Q: The target is a DUF669 domain-containing protein from Candidatus Altiarchaeales archaeon WOR_SM1_86-2: MDLGFEQLLAEHQQEFSEAEVFDNWMPPVGTYVVSITKFDSGQGSKNDMNLLWWKPTCMIEDVQLEINGKTFTIFYSTKACGIFKGAARVISEDATLNDIVEAHKVFEKSVGIVAEVEILITVAKNGKEYKNCYFRRILKTTASSADVDQAPVEGQAVEAPVDAPLPEPVEAPPVV

The starting design is a 64-residue minibinder: QYYFNFAGKPNEEALRIFQEVVQDKLDDPDLTVDDAVDRLHDNFGAEASYNQLLAGFFFLLERQ

Here is the predicted structure of the unmutated complex.
Amino acid sequence: MDLGFEQLLAEHQQEFSEAEVFDNWMPPVGTYVVSITKFDSGQGSKNDMNLLWWKPTCMIEDVQLEINGKTFTIFYSTKACGIFKGAARVISEDATLNDIVEAHKVFEKSVGIVAEVEILITVAKNGKEYKNCYFRRILKTTASSADVDQAPVEGQAVEAPVDAPLPEPVEAPPVV
Amino acid sequence: QYYFNFAGKPNEEALRIFQEVVQDKLDDPDLTVDDAVDRLHDNFGAEASYNQLLAGFFFLLERQ
């Protein structure tokens, strides 16, 4: 019975609902395997109605790293959308993609993708250095149907382990 | 009023810098968004992307 505690919590609900949080973490420079766990998009409203933005959330997928399972967001916008187009080309495996609506749809379907990303410092057109996250290649598609080879056969199979290990994901040079 | 995390931690200095640049934009109609982000970049260097600085800028600006 949690009588008084829930009523005490409810007294703070308005403060809780009005509290606002912004978090802007990115992993150190390096190459990482990530999964896309969430995708949000929107537009500016108050001070720039022409700004469009996209925000995939990535989770680090490497059990040998202390940051394994930690998430970070990548923010794209129409103010610097070349990196967004490049990411959409990698995720769709279509190096000729040039339609912003198609790029948006690529990301709308991106949750569940496993990809290699590279975080590095690059020089922008204004001469300033920025830390950016670049999608480099896809390791697993959203369909995840590549290993669907068997329906349940008869509900019981106890066999020796297969002796061949699964191959590692293939490394490829970045397509930049 | 705001829990402004940078690098996964609350960062009062970062919040003050962003708030100052947001106020500069509100006070000066000729200051462009790109100029505002450049001011933020001057304070944070290469620890963030242009778009991350833009996101933090608009997060605060739209809540003014």
């Amino acid at each position: 019975m949690d009588l008084g505690f829930e009523q005490l919590l409810a007294e703070h609900q308005q403060e809780f609902s009005e509290a606002e949080v912004f978090d802007n973490w990115m992993p150190p420079v390096g190459t990482y395997v990530v999964s896309i766990t969430k995708f949000d998009s929107g537009q500016g409203s108050k001070n720039d109605m022409n700004l469009l933005w996209w925000k995939p959330t990535c989770m680090i997928e490497d059990v040998q790293l202390e940051i394994n399972g930690k998430t970070f967001t990548i923010f794209y916008s129409t103010k610097a959308c070349g990196i967004f187009k490049g990411a959409a080309r990698v995720i769709s495996e279509d190096a000729t993609l040039n339609d912003i609506v198609e790029a948006h749809k690529v990301f709308e379907k991106s949750v569940g993708i496993v990809a290699e990303v590279e975080i590095l410092i690059t020089v922008a057109k204004n001469g300033k250095e920025y830390k950016n996250c670049y999608f480099r290649r896809i390791l697993k598609t959203t369909a995840s149907s590549a290993d669907v080879d068997q329906a349940p056969v008869e509900g019981q199979a106890v066999e020796a382990p297969v002796d061949a290990p699964l191959p590692e994901p293939v490394e490829a040079p970045p397509v930049v | 009023q705001y829990y402004f995390n940078f690098a996964g931690k609350p960062n009062e200095e970062a919040l003050r810098i962003f708030q100052e640049v947001v106020q500069d934009k509100l006070d000066d109609p000729d200051l462009t968004v790109d100029d505002a982000v450049d001011r933020l970049h001057d304070n944070f260097g290469a620890e963030a992307s242009y778009n991350q600085l833009l996101a933090g800028f608009f997060f605060l600006l739209e809540r003014q």

Where do they meet?

A: The binder's first strand pairs with the target strand around Glu20 and Phe22. Its third helix lies across target Phe22, Phe75 and Lys79, while its second helix and the following loop meet target Lys128 through Lys131. Nothing here is measured; structures and outcomes alike are computed predictions.

Q: In the third helix, binder Leu61 touches target Asn47, and binder Arg63 forms a salt bridge with target Glu20. Is L61Q+R63D likely to gain or lose affinity?

A: It is predicted to lose it. No reliable pose emerges. Asp63 may repel target Glu20, but this round cannot separate the two substitutions.

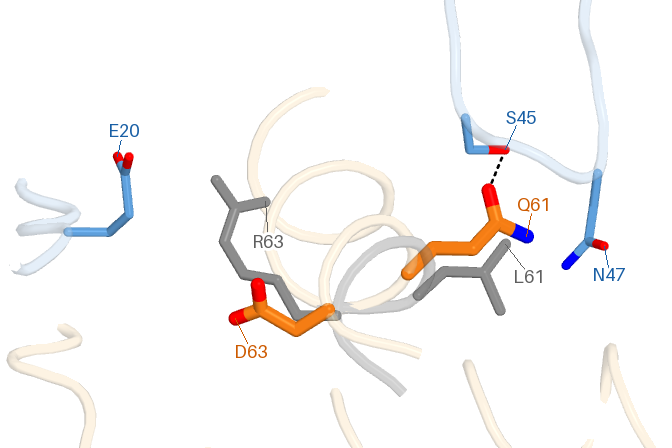
L61Q+R63D near target Glu20, Ser45 and Asn47, with old side chains gray, new ones orange and target residues blue. These views use one predicted model apiece and draw its polar contacts as dashes; only those that persist from model to model count as bonds in the text.

Q: Binder Leu54, in the same helix, rests against target Lys79. Estimate whether L54N improves, impairs or maintains binding.

A: It likely impairs binding severely, and the binder's placement becomes uncertain. A short polar amide probably cannot replace leucine against the lysine's hydrocarbon stem.

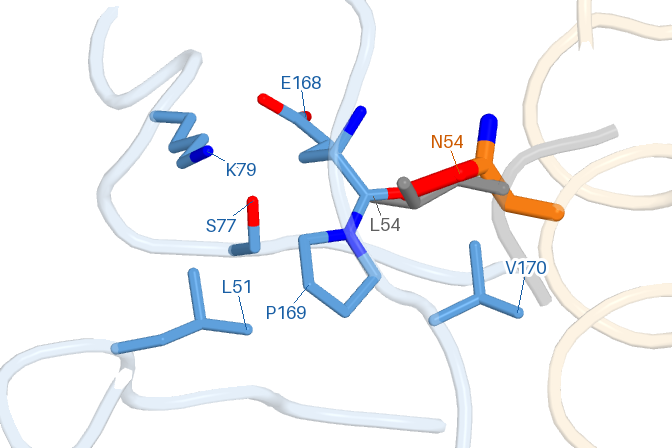
L54N with target Leu51, Ser77 and Lys79.

Q: Consider G8T, at a binder loop glycine whose backbone hydrogen-bonds to target Asp23. Does it raise, lower or preserve binding?

A: It is predicted to preserve it. The pose shifts and Thr8 makes no lasting contact, while binder Phe6 reaches target Phe22, perhaps compensating. The parent sequence, meaning the best so far, stays unchanged.

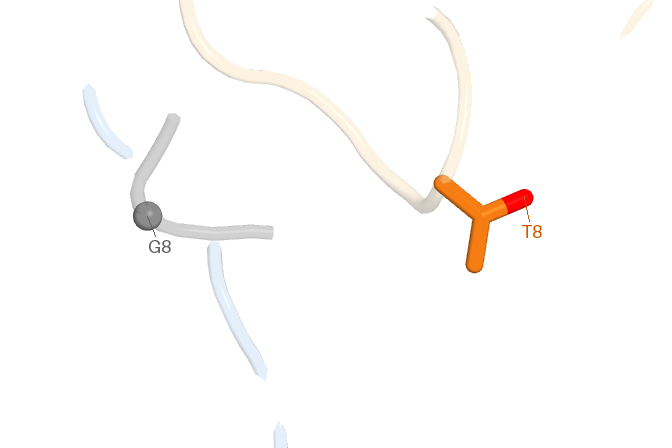
G8T, with the old binder laid onto the new pose and no target residue close enough to draw.

Q: Binder loop residue Ala46 touches target Ile121 and Glu129, and binder Phe58 in the third helix touches target Asp48 and Leu51. Would you expect A46E+F58L to loosen the hold?

A: No, the modelled hold is about the same, and neither substitution is kept. Glu46 retains both neighbors, though close to target Glu129's like charge, while Leu58 meets target Leu51 and Phe75. Gains and losses may cancel.

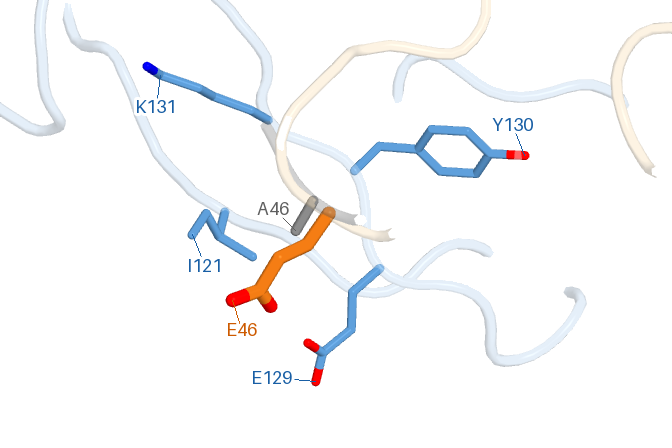
A46E beside target Ile121 and Glu129.

Q: Binder loop residue Ala48 pairs its backbone with target Lys131, and binder Arg63 bridges to target Glu20. Is A48E+R63D predicted to bind more weakly than the parent sequence, or more strongly?

A: Much more weakly, in the prediction, with no dependable pose. Charge reversal beside target Glu20 is again a suspect, though Glu48 may contribute.

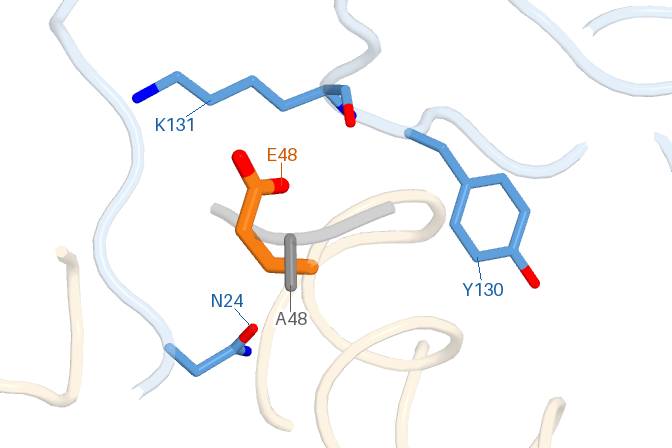
A48E laid onto the earlier pose, near target Asn24, Tyr130 and Lys131.

Q: A48T+Q52L changes that same alanine and binder Gln52, which reaches from the third helix to target Asn24 and Met26. What is your best estimate: does it strengthen, weaken or preserve binding?

A: It weakens it greatly, by this estimate, leaving the complex poorly defined. Branched threonine might strain the loop, or leucine might suit the polar target Asn24 poorly.

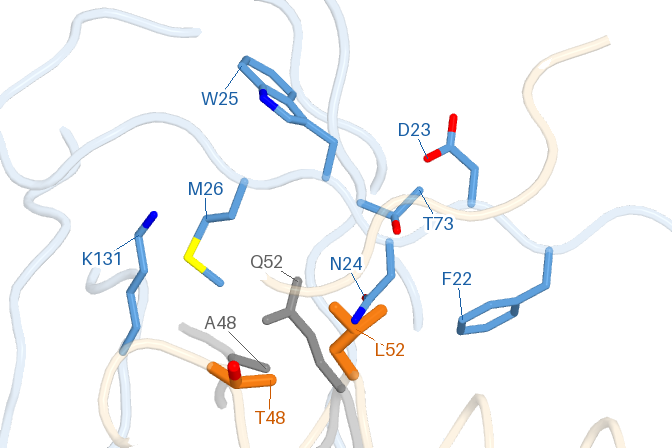
A48T+Q52L laid onto the earlier pose, near target Asn24, Met26 and Lys131.

Q: Binder Leu53, in the third helix, only grazes target Tyr130. Assess whether L53A is likely to gain or lose affinity.

A: It is expected to lose a great deal, with no trustworthy placement. So slight a contact does not explain this; leucine may instead support the binder's own fold.

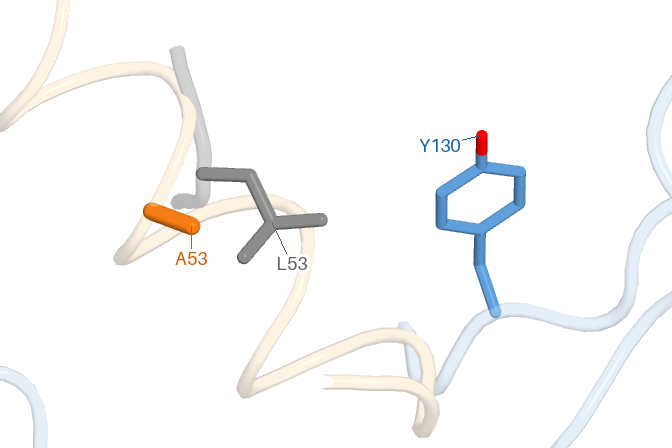
L53A laid onto the earlier pose, beside target Tyr130.

Q: Binder Tyr50, early in that helix, lies against target Tyr130. Does Y50M improve, impair or maintain predicted binding?

A: It likely impairs it, and the pose is uncertain. Flexible methionine may be a poor substitute for a flat ring against another aromatic ring.

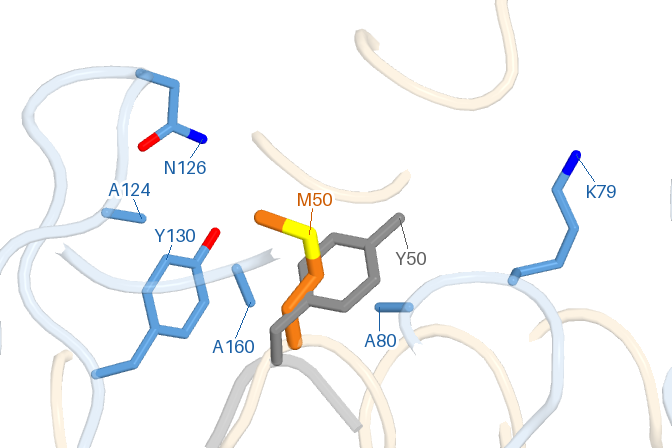
Y50M with target Lys79, Ala80 and Tyr130.

Q: Consider G56A, where the binder's third helix just brushes target Phe22. Does it raise, lower or preserve binding?

A: It preserves predicted binding and is not adopted. The added methyl meets target Phe22, but binder Asn51 loses its hydrogen bond to target Ser77, among other changes that may balance out.

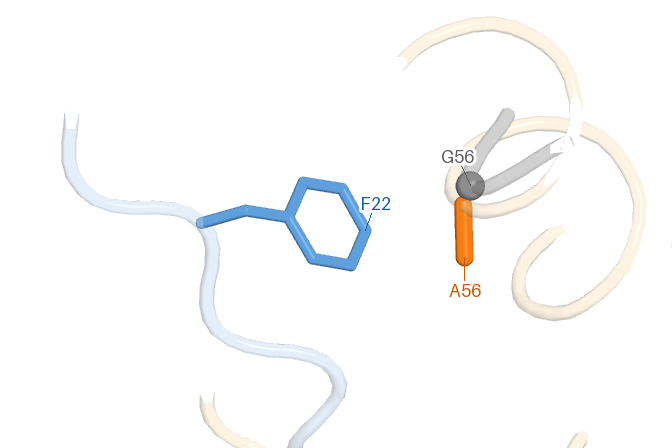
G56A beside target Phe22.

Q: Next door, binder Ala55 sits against target Phe22 and Phe75. Would you expect A55M to loosen the hold?

A: No, it is predicted to tighten it, and A55M enters the parent sequence. Methionine keeps both contacts and also reaches target Trp53, so its long, pliable side chain probably fills an aromatic hollow that alanine leaves partly empty.

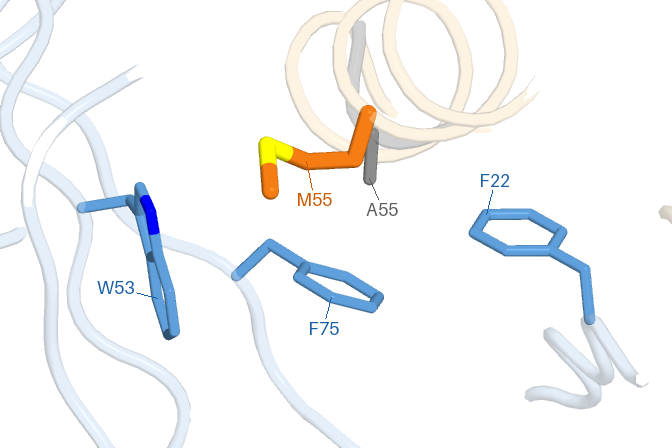
A55M with target Phe22, Trp53 and Phe75.

Q: Binder strand residue Asn5 hydrogen-bonds to target Asp23 and the backbone of target Phe22 and Asn24. Binder Lys25, in the first helix, has no regular partner. Would predicted binding be weaker or stronger with N5L+K25I?

A: It is predicted to be much stronger, and both are carried forward. Leu5 keeps the backbone pairing with target Phe22 and lies against target Val21 and Asp23, while Ile25 skims target Asn47. Binder Ala7 and Gly8 gain backbone hydrogen bonds to target Asn24 and Asp23. A better-seated strand is plausible, but neither substitution can be credited alone.

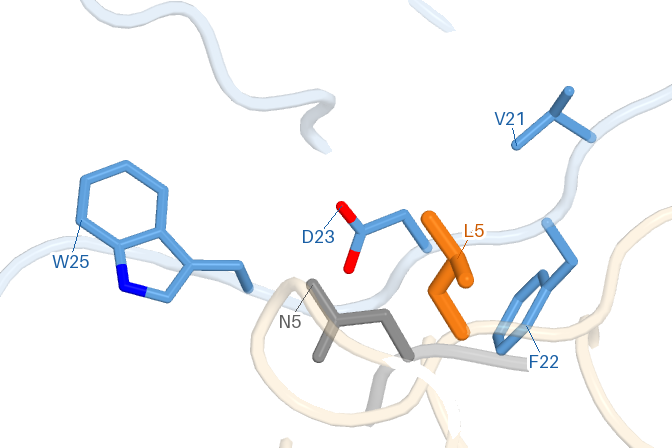
N5L with target Val21, Phe22 and Asp23.

Q: With binder Leu5 now against target Val21 and Asp23, could you estimate whether L5R strengthens, weakens or preserves binding?

A: It weakens it, by this estimate, so leucine stays. Arginine keeps the backbone pairing and forms a salt bridge with target Asp23, but loses target Val21. Here the charge pair apparently does not repay the lost nonpolar contact.

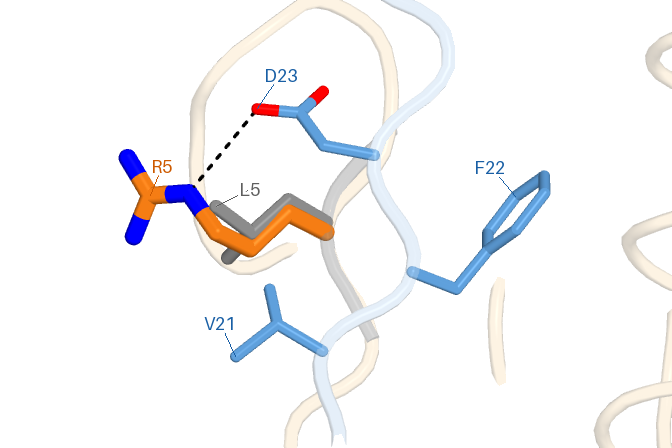
L5R with target Val21, Phe22 and Asp23.

Q: Binder Phe57, in the third helix, has no consistent target contact. Is F57L likely to gain or lose affinity?

A: It is predicted to lose it. Leucine finds no partner either, and binder Tyr50 loses contact with target Ala80. The effect may be indirect, through the seating of the helix.

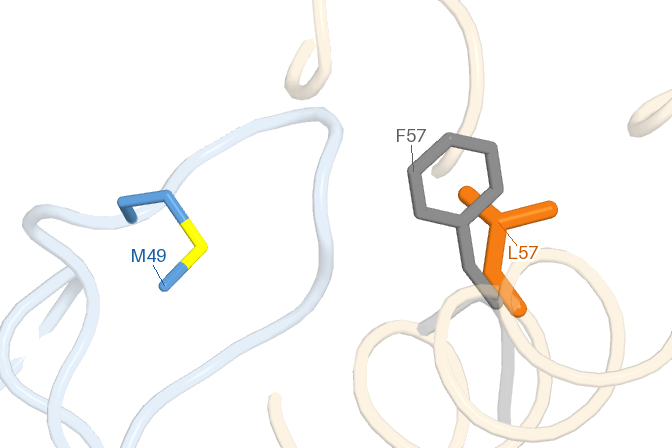
F57L near target Met49.

Q: Binder Tyr50 touches target Ala80, Tyr130 and Glu171. Binder Asn51 hydrogen-bonds to target Ser77 and the backbone of target Phe75 and Ala80. Estimate whether Y50K+N51L improves, impairs or maintains binding.

A: It likely impairs it severely, leaving no credible pose. Lysine lacks the ring and leucine's side chain cannot hydrogen-bond, so either loss could be responsible.

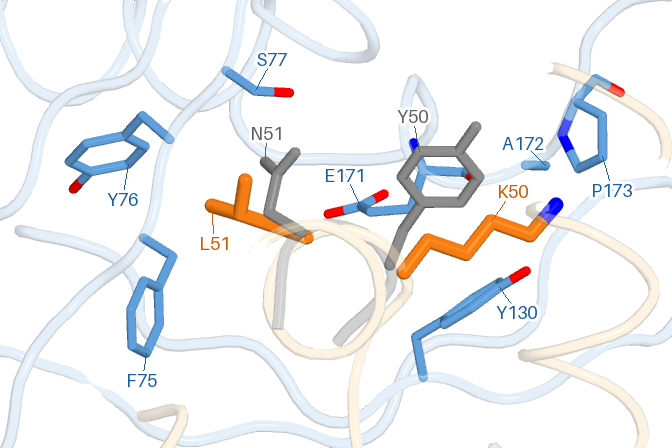
Y50K+N51L laid onto the earlier pose, near target Phe75, Ser77 and Tyr130.

Q: Binder Asp34, in the second helix, forms a salt bridge with target Lys79. Binder Phe59, in the third, covers target Glu20, Val21 and Phe22. Does D34G+F59H raise, lower or preserve binding?

A: It lowers predicted binding sharply. Gly34 loses the bridge, and His59 hydrogen-bonds to target Glu20 but gives up the two nonpolar neighbors. Both losses could matter, and glycine may also destabilize its helix.

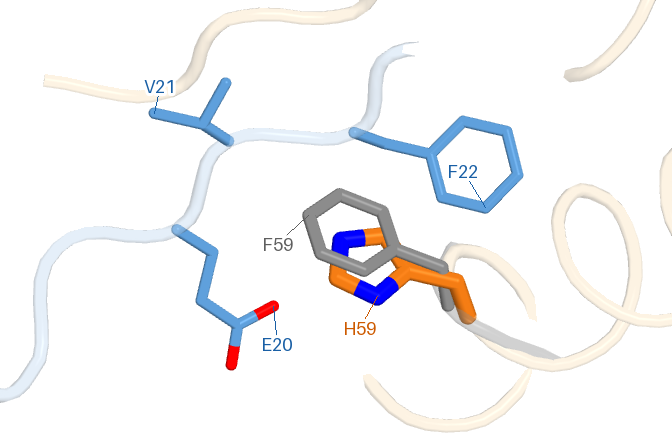
F59H with target Glu20, Val21 and Phe22.

Q: A48G+F59L changes that same phenylalanine and the binder alanine paired with target Lys131. Would you expect it to loosen the hold?

A: Yes, the expected hold is far looser, and the binder has no clear placement. Glycine may make the loop too mobile, or leucine may cover the target strand less well.

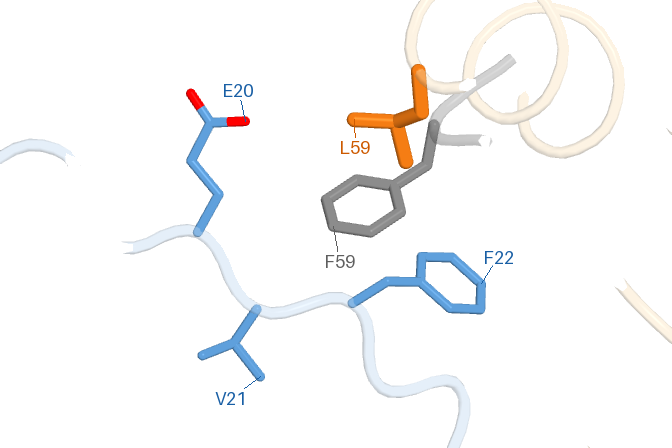
F59L laid onto the earlier pose, beside target Glu20, Val21 and Phe22.

Q: Binder Ala46 touches target Ile121 and Glu129, and binder Leu54 now touches target Leu51 and Lys79. Is A46H+L54Q expected to bind more weakly than the parent sequence, or more strongly?

A: Much more weakly, as modelled, with no reliable pose. A polar amide at binder position 54 echoes L54N, although histidine's bulk could also contribute.

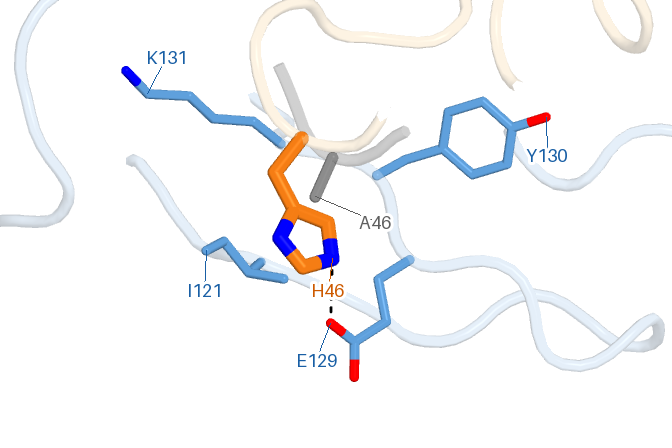
A46H beside target Ile121 and Glu129.

Q: Binder Arg63 has its salt bridge with target Glu20. What is your best estimate for R63A: does it strengthen, weaken or preserve binding?

A: It weakens it greatly, by this estimate. Alanine makes no sustained contact, suggesting that a long, positive side chain matters here, which also fits both R63D rounds.

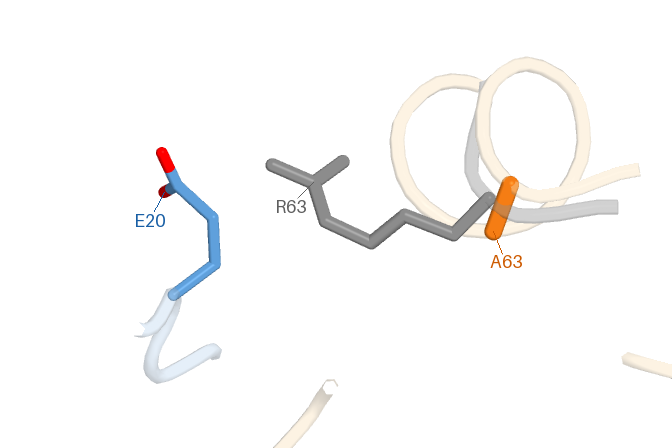
R63A near target Glu20.

Q: Binder Leu5 rests on target Val21 and Asp23, and binder Ala48 pairs with the backbone of target Lys131. Assess whether L5R+A48N is likely to gain or lose affinity.

A: It is predicted to gain it, and both are kept. Arg5 again trades target Val21 for a salt bridge with target Asp23. Asn48 retains its backbone pairing and adds a hydrogen bond to target Asn24, while target Lys131 gains a backbone bond with binder Ala46 and a salt bridge with binder Glu47. Since L5R alone fares worse on the same parent sequence, the gain appears to depend on A48N, perhaps because it anchors the loop, although the two may cooperate.

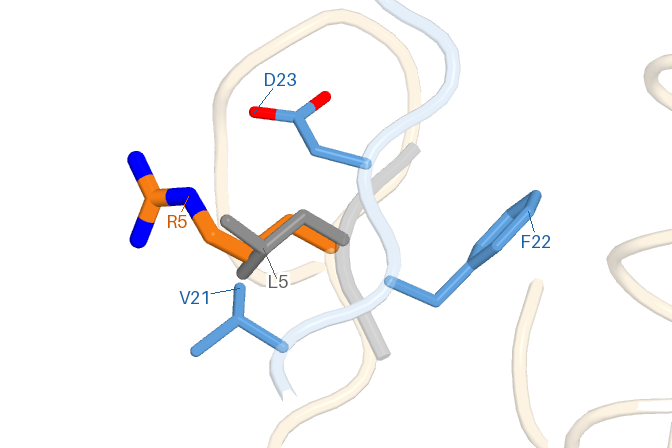
L5R beside target Val21, Phe22 and Asp23.

Q: Which design is best overall?

A: The one carrying N5R+K25I+A48N+A55M, which has a confidently modelled interface and is predicted to bind far better than the start: QYYFRFAGKPNEEALRIFQEVVQDILDDPDLTVDDAVDRLHDNFGAENSYNQLLMGFFFLLERQ

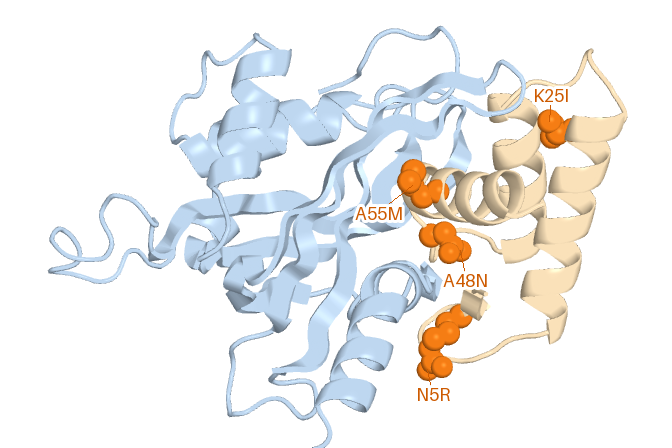
The whole final complex, with the target pale blue, the binder pale orange and side chains that differ from the start as orange spheres.

Q: What does this target want from a binder?

A: The predictions favor backbone pairing at two places: binder positions 3 and 5 with target Glu20 and Phe22, and binder positions 46, 48 and 49 with target Lys131. Asparagine at 48 adds a link to target Asn24, and arginine at 5 comes out ahead only alongside it.

On the binder's third helix, they favor a long nonpolar side chain at 55 against target Trp53 and Phe75, leucine at 54, an aromatic ring at 50 against target Tyr130, and arginine at 63 near target Glu20. Binder Asn51 and Phe59 also look worth keeping, though that evidence comes from paired substitutions.

They disfavor polar amides at binder position 54, alanine or aspartate at 63, and trimming binder Leu53 or Phe57, which seem to matter despite hardly meeting the target.